# Side-chain swaps in a minibinder against RelE

The target is the addiction module toxin RelE from Hyphomicrobiales.

Target sequence: MKLVWTARAKADLRAIALYVADFSPTAALALVRRLRSAAAQLVDYPHSGRAGRVEETRELVVAGTSYILPYRVRDGRVEILAVLHASRQWPGQL

Starting binder sequence: MEEYAEDSLEKILKIIVKYQEDGKISKKNKKKMKKEVAKVLKKLKKKAKPGYLEIVDDFIESFPKAMDSGITNDMLLVIVDFYFALDENKQ

A model of the two together, with the target as the first chain:
């Protein structure tokens, strides 16, 4: 099973890295590594996330952070669809 | 391979911080910094597995240009893009 970062997920992680880097470049890279490590674990445990808000997706809450990785498993791939901040990414949630 | 890449990046960041002075790098220190970083990059290439050579070569070519101004957004994004390439190449 392979890991794929969609264009949206790459853009999200880049933006997060730049945002945190204004405070600390070291903290930005540590966060990036933490989120990547969580995504890599989905290759081994692709159903470990909860059911997603969108049909046919799942969500991994990344322990020790305020971030969520929406993802999808298809065609032998774990596809990371976005990188969302839990407190800011709930508009339109019921 | 990913562990060697992570270790190499940690060493590189420590080198860049060592040569910074108020978030800036003098022309003299830039030369010294680049020499030390080049040694780490050379070792990373020697340790690269055959399936990672192109990814490592791309990083080694792009990263020195990005670090000319110290720890900047351009440098961080080159690192993040290298991480994406490593993640997507993992077998």
């Amino acid at each position: 099973m392979k890991l794929v970062w969609t264009a949206r997920a790459k853009a999200d992680l880049r933006a997060i890295a730049l945002y945190v880097a204004d405070f600390s470049p070291t903290a930005a890279l540590a966060l990036v590594r933490r989120l990547r490590s969580a995504a890599a674990q989905l290759v081994d445990y692709p159903h470990s996330g909860r059911a997603g808000r969108v049909e046919e997706t799942r969500e991994l809450v990344v322990a020790g952070t305020s971030y969520i990785l929406p993802y999808r498993v298809r065609d032998g791939r774990v596809e990371i669809l976005a990188v969302l901040h839990a407190s800011r990414q709930w508009p339109g949630q019921l | 391979m990913e562990e060697y890449a992570e270790d190499s990046l940690e060493k590189i960041l420590k080198i860049i911080v060592k040569y910074q002075e108020d978030g800036k790098i003098s022309k003299k220190n830039k030369k010294k910094m680049k020499k030390e970083v080049a040694k780490v990059l050379k070792k990373l290439k020697k340790k690269a597995k055959p399936g990672y050579l192109e990814i490592v070569d791309d990083f080694i070519e792009s990263f020195p240009k990005a670090m000319d101004s110290g720890i900047t957004n351009d440098m961080l994004l080159v690192i993040v893009d290298f991480y994406f390439a490593l993640d997507e190449n993992k077998q």

All structures and binding changes described here are computed predictions rather than measurements.

1. When introduced into the starting binder, Glu6Gln + Leu77Ile + Val80Glu is predicted to impair binding greatly. Originally, Glu6 in helix 1 forms salt bridges with target Arg33 and Arg36. In helix 4, Leu77 rests against target Arg14 and Leu18, and Val80 against target Val32. The variant has no reliable bound arrangement. Burying a carboxylate beside Val32 is a plausible cause, but the three swaps cannot be separated.

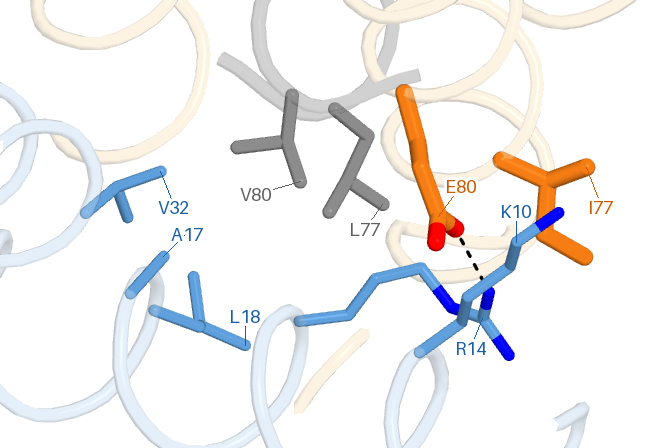
Val80Glu and Leu77Ile near target Arg14, Leu18 and Val32, with old side chains gray, new ones orange and target residues blue. Throughout, dashed lines are the polar contacts of just the one model drawn; the text goes by what most predictions agree on, which may be fewer bonds.

2. Asp87Lys comes next, and its modelled binding is far looser than that of the starting design. Asp87, in helix 4, touches target Leu3, hydrogen-bonds to Trp5 and pairs with Arg36. With lysine, the binder cannot be placed confidently on the target, probably because a positive charge now faces the arginine.

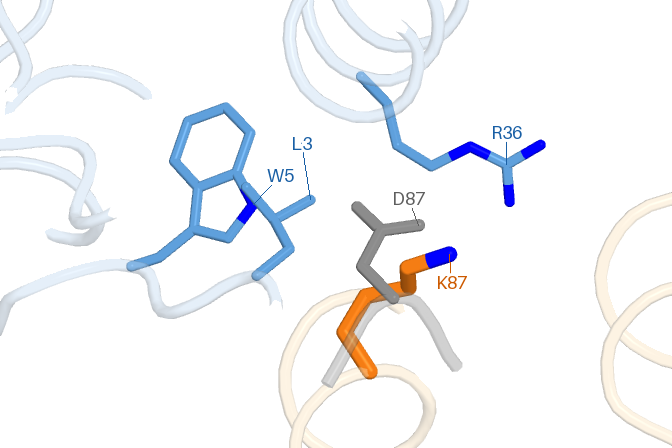
Asp87Lys beside target Leu3, Trp5 and Arg36.

3. After Leu9Trp, the binder is expected to bind much more loosely. Neither side chain at this helix 1 position makes lasting contact with the target. Elsewhere, binder Glu6 loses its salt bridge to target Arg33, while Phe84 and Glu88 lose their packing against target Arg14 and Val4, respectively. The bulky indole may act indirectly, by disturbing how the binder's helices fit together.

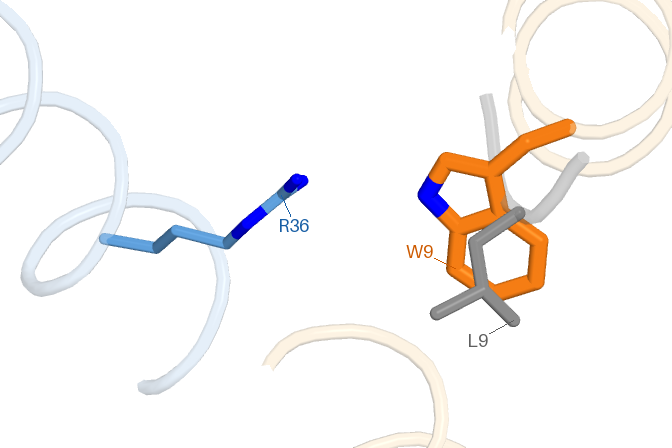
Leu9Trp with target Arg36, the old binder laid onto the new pose.

4. In the presence of Asp87Gln, predicted binding appears diminished. Glutamine keeps the contact with target Leu3 and the hydrogen bond to Trp5. It also lies against Arg36 and bonds to that residue's backbone, but cannot form the salt bridge. Binder Glu2 picks up a bridge to Arg36, which apparently does not make up for the loss.

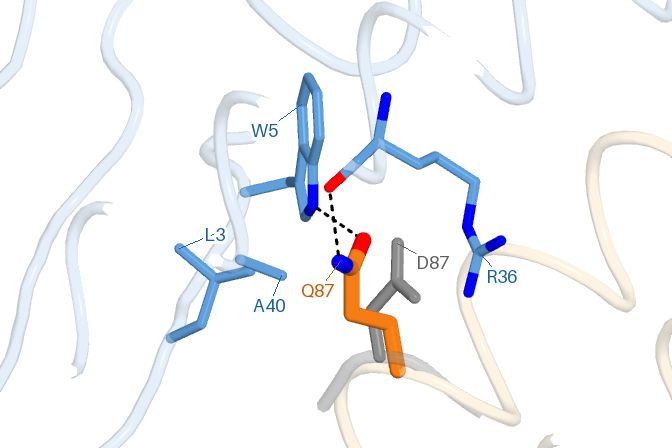
Asp87Gln among target Leu3, Trp5, Arg36 and Ala40.

5. With Asp87Ala introduced, computed affinity falls sharply. Alanine keeps none of the aspartate's contacts, and neighbouring Glu88 loses its hydrogen bond to the backbone of target Trp5. The milder loss with glutamine suggests that reaching the target from this position has value even without a charge. The starting binder remains the best design so far.

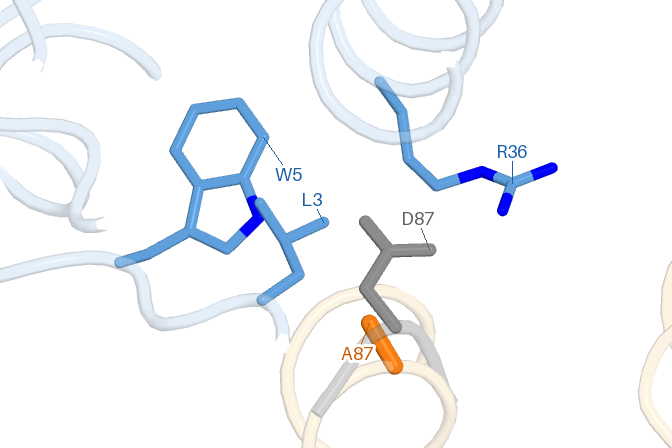
Asp87Ala with target Leu3, Trp5 and Arg36.

6. When introduced into this binder, Tyr83Leu improves predicted binding. The helix 4 tyrosine lies across target Val32, Arg33 and Arg36 and hydrogen-bonds to Arg33, whereas leucine touches only Arg36. Some packing against target Leu29 and Arg14 also goes, but binder Asp7 and Glu10 gain salt bridges to Arg33. Removing the ring may free that arginine to meet the acids of helix 1. Leu83 is carried forward.

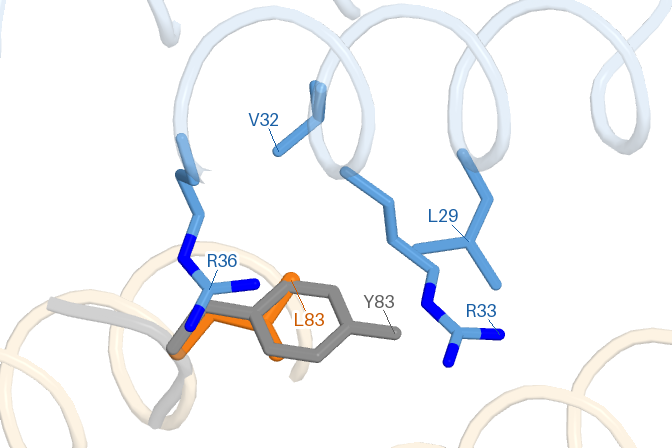
Tyr83Leu near target Leu29, Val32, Arg33 and Arg36.

7. The next swap is Phe84Asp, predicted to bind far more loosely than the best design so far. Phe84, in helix 4, nestles among target Trp5, Lys10 and Leu13, while aspartate only grazes the site. Although basic target residues are nearby, this spot seems to need a large nonpolar surface more than a complementary charge.

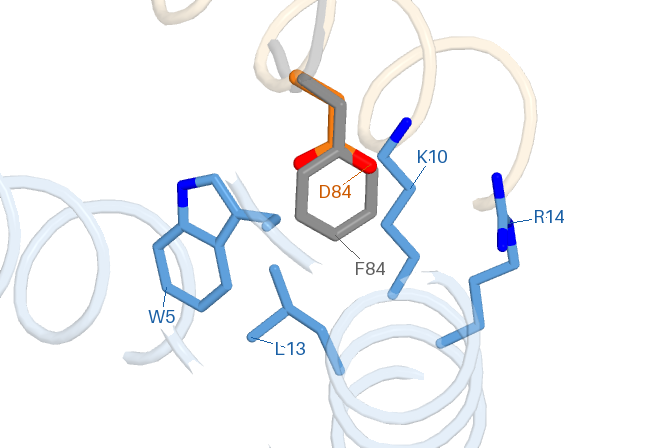
Phe84Asp beside target Trp5, Lys10, Leu13 and Arg14.

8. After Glu6Ile, the binder is expected to bind about as before. Salt bridges to target Arg33 and Arg36 give way to nonpolar contact with Arg33, and binder Asp7 also loses its bridge. Binder Glu2, however, now pairs with Arg36. The acids of helix 1 may partly substitute for one another. Glu6 stays.

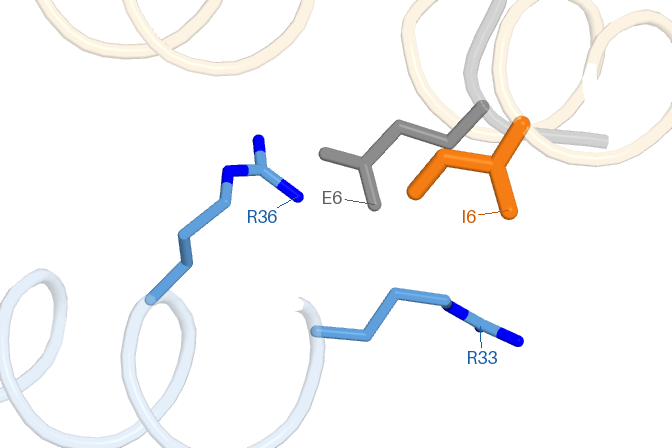
Glu6Ile next to target Arg33 and Arg36.

9. In the presence of Glu2Ser + Leu13Ile + Asp74Lys, modelled binding appears enhanced. In helix 1, binder Leu13 touches target Pro25 and Leu29, while isoleucine touches Thr26 and Leu29. Binder positions 2 and 74 have no persistent target contact before or after, and Asp7 loses its bridge to target Arg33. These contacts do not explain the gain. All three swaps are carried forward.

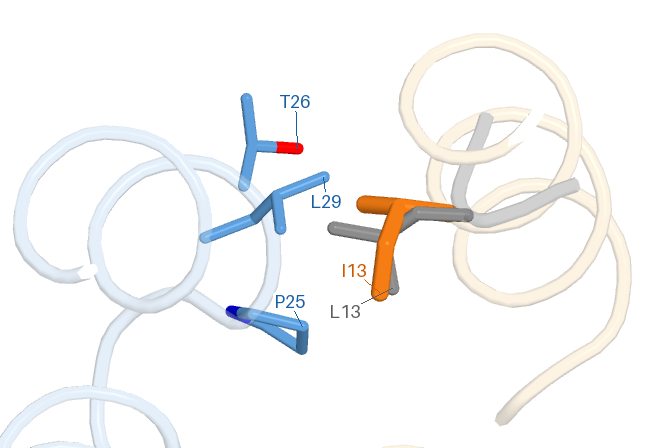
Binder Leu13Ile against target Pro25, Thr26 and Leu29.

10. With Ile13Leu introduced, predicted affinity holds steady. The restored leucine keeps target Thr26 and Leu29 and adds Pro25, and the bridge from binder Asp7 to target Arg33 returns. Either aliphatic residue appears to suit this patch, so the previous round's gain probably owes more to Ser2, Lys74 or both. Ile13 is retained.

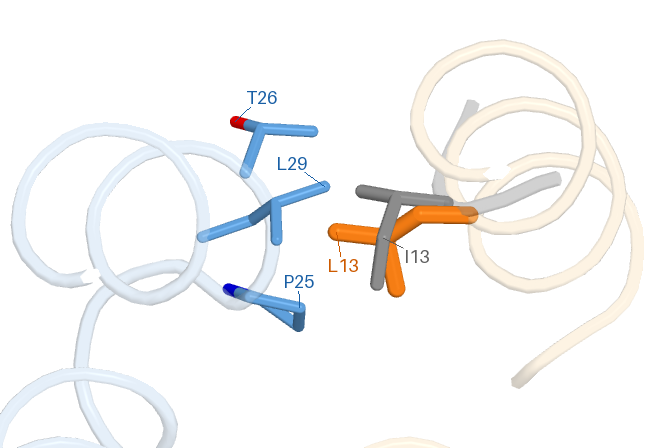
Binder Ile13Leu against target Pro25, Thr26 and Leu29.

11. When introduced together, Ile13Leu + Val80Leu + Asp87Trp are predicted to impair binding. Leu80 adds contact with target Arg14, and Trp87 spreads over target Trp5, Val32 and Arg36. However, the aspartate's hydrogen bond and salt bridge vanish, as does the bridge from binder Glu6 to Arg36. Since Ile13Leu alone is neutral, the cost probably lies with one or both helix 4 swaps, whose added packing may not replace polar bonds.

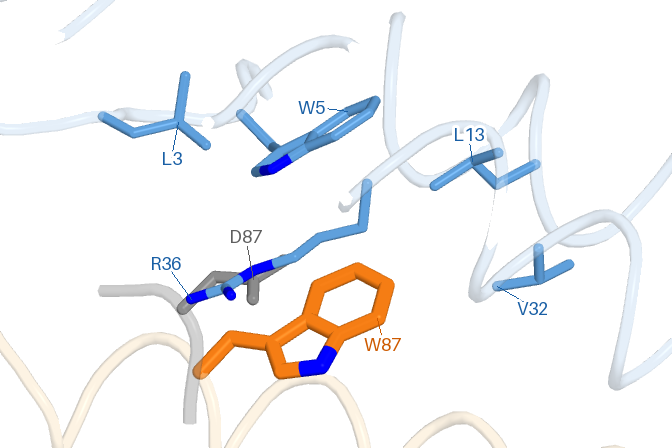
Asp87Trp among target Leu3, Trp5, Leu13, Val32 and Arg36.

12. For Tyr52Asp + Thr72Val + Phe84Gln, computed binding is far looser than in the best design so far. Binder position 52, in a loop, has no regular target contact, and position 72 touches target Pro25 either way. Gln84 still reaches target Lys10 and Leu13 but loses Trp5, and binder Asp87 lets go of target Leu3 and Trp5. Loss of the aromatic ring would fit round 7, though it is not isolated here.

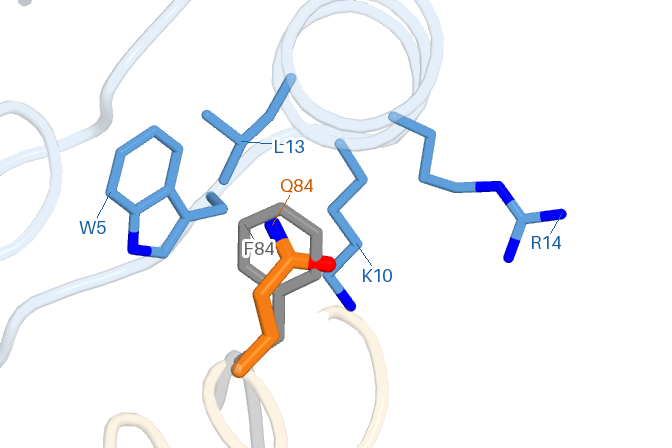
Phe84Gln beside target Trp5, Lys10, Leu13 and Arg14.

13. After Glu10Asp + Glu21Thr + Glu88Asp, the binder is expected to bind more loosely. Both shortened acids keep their salt bridges, Asp10 to target Arg33 and Asp88 to target Lys10, while loop position 21 makes no lasting contact. Asp88, in helix 4, lacks glutamate's hydrogen bond to the backbone of target Trp5, and binder Asp87 slips off target Leu3. Side-chain length may matter at position 88, although the other swaps could contribute.

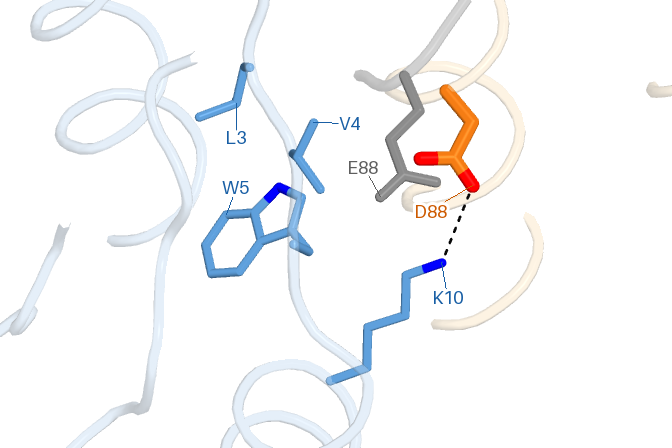
Glu88Asp near target Leu3, Val4, Trp5 and Lys10.

14. In the presence of Leu83Arg + Phe84Val + Gln91Met, predicted binding appears greatly diminished. Arg83 hydrogen-bonds to the backbone of target Leu29 but brings a positive charge close to target Arg36. Val84 touches target Trp5 and Lys10 without reaching Leu13, and the binder's last residue remains free of steady contact. Charge repulsion and an underfilled nonpolar site are both plausible causes.

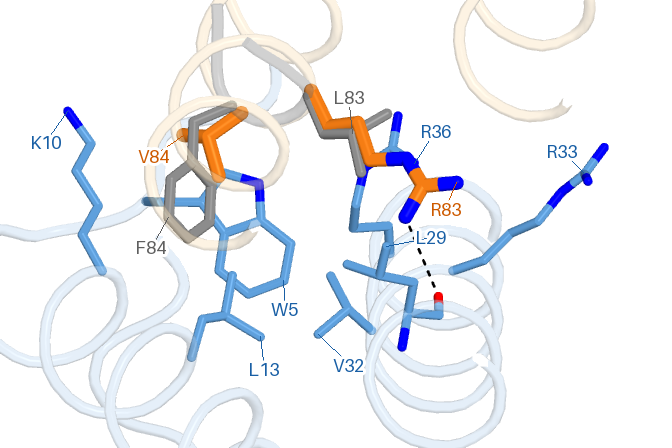
Phe84Val and Leu83Arg with target Trp5, Lys10, Leu13, Leu29 and Arg36.

15. With Glu6Gln + Gln20Met + Leu83His introduced, modelled affinity falls steeply. Gln6 only brushes the two target arginines that glutamate pairs with, and binder Val80 loses target Val32. In return, loop residue Met20 settles against target Pro25, and His83 hydrogen-bonds to target Arg36. Losing the charge at position 6 may cost more now that Glu2 is absent, but this round cannot single out one swap.

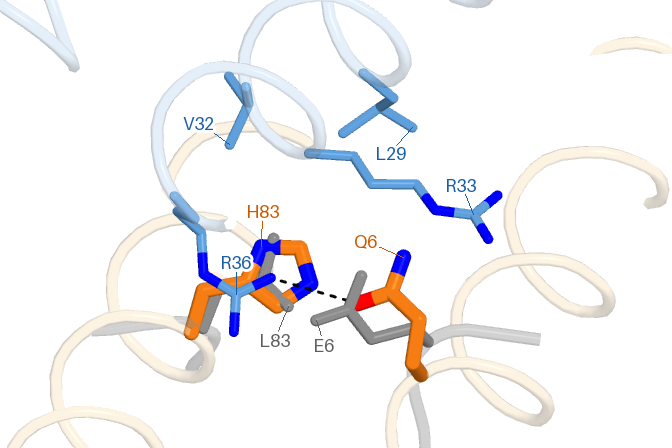
Leu83His and Glu6Gln near target Leu29, Val32, Arg33 and Arg36.

16. When introduced into the best design so far, Asp87Ser impairs predicted binding. Serine hydrogen-bonds to target Arg36 but gives up the salt bridge and the contacts with Leu3 and Trp5. Binder Thr72 also leaves target Pro25. Like glutamine, this neutral polar residue seems to do only part of the aspartate's job.

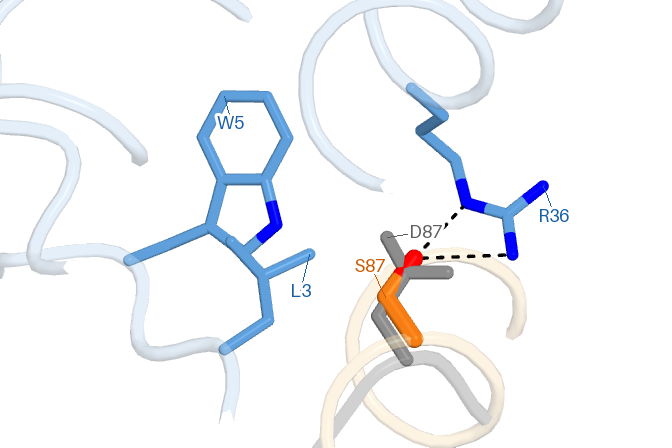
Asp87Ser beside target Leu3, Trp5 and Arg36.

The best design overall comes from round 9. It carries Glu2Ser + Leu13Ile + Asp74Lys + Tyr83Leu, has a confidently modelled interface, and is predicted to bind far better than the starting binder.

Final binder sequence: MSEYAEDSLEKIIKIIVKYQEDGKISKKNKKKMKKEVAKVLKKLKKKAKPGYLEIVDDFIESFPKAMDSGITNKMLLVIVDFLFALDENKQ

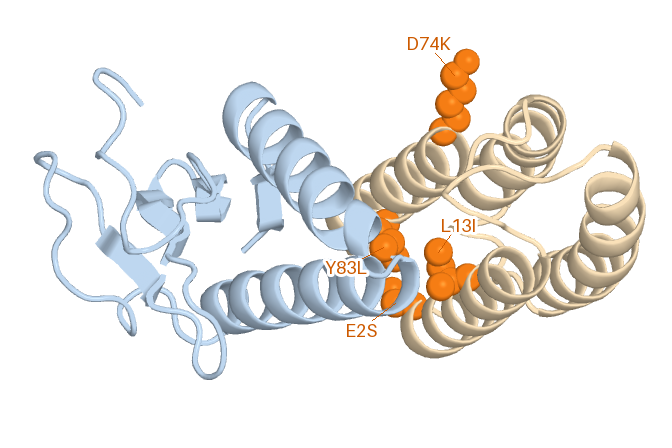
The whole final complex, with the target pale blue, the binder pale orange and the side chains that differ from the start as orange spheres.

Against this target, the predictions favor an interface carried by helix 4. They prefer phenylalanine at binder position 84, covering target Trp5, Lys10 and Leu13, and aspartate at 87, linking target Leu3, Trp5 and Arg36. Leucine is favored over tyrosine at 83. Binder Leu77 and Val80 supply nonpolar packing, and Glu88 reaches both target Lys10 and the Trp5 backbone, though these three are varied only alongside other swaps.

Helix 1 supports this face with leucine or isoleucine at 13, against target Leu29, and with acids at 6 and 10 facing the target's Arg33 and Arg36 patch. Isoleucine at 6 is tolerated in a design that still has Glu2. Ser2 and Lys74 belong to a favored combination, although neither has a steady target contact.

The predictions disfavor replacing Asp87 or Phe84 and placing tryptophan at position 9. Less certainly, they argue against an acid at 80, arginine or histidine at 83, and a shorter acid at 88.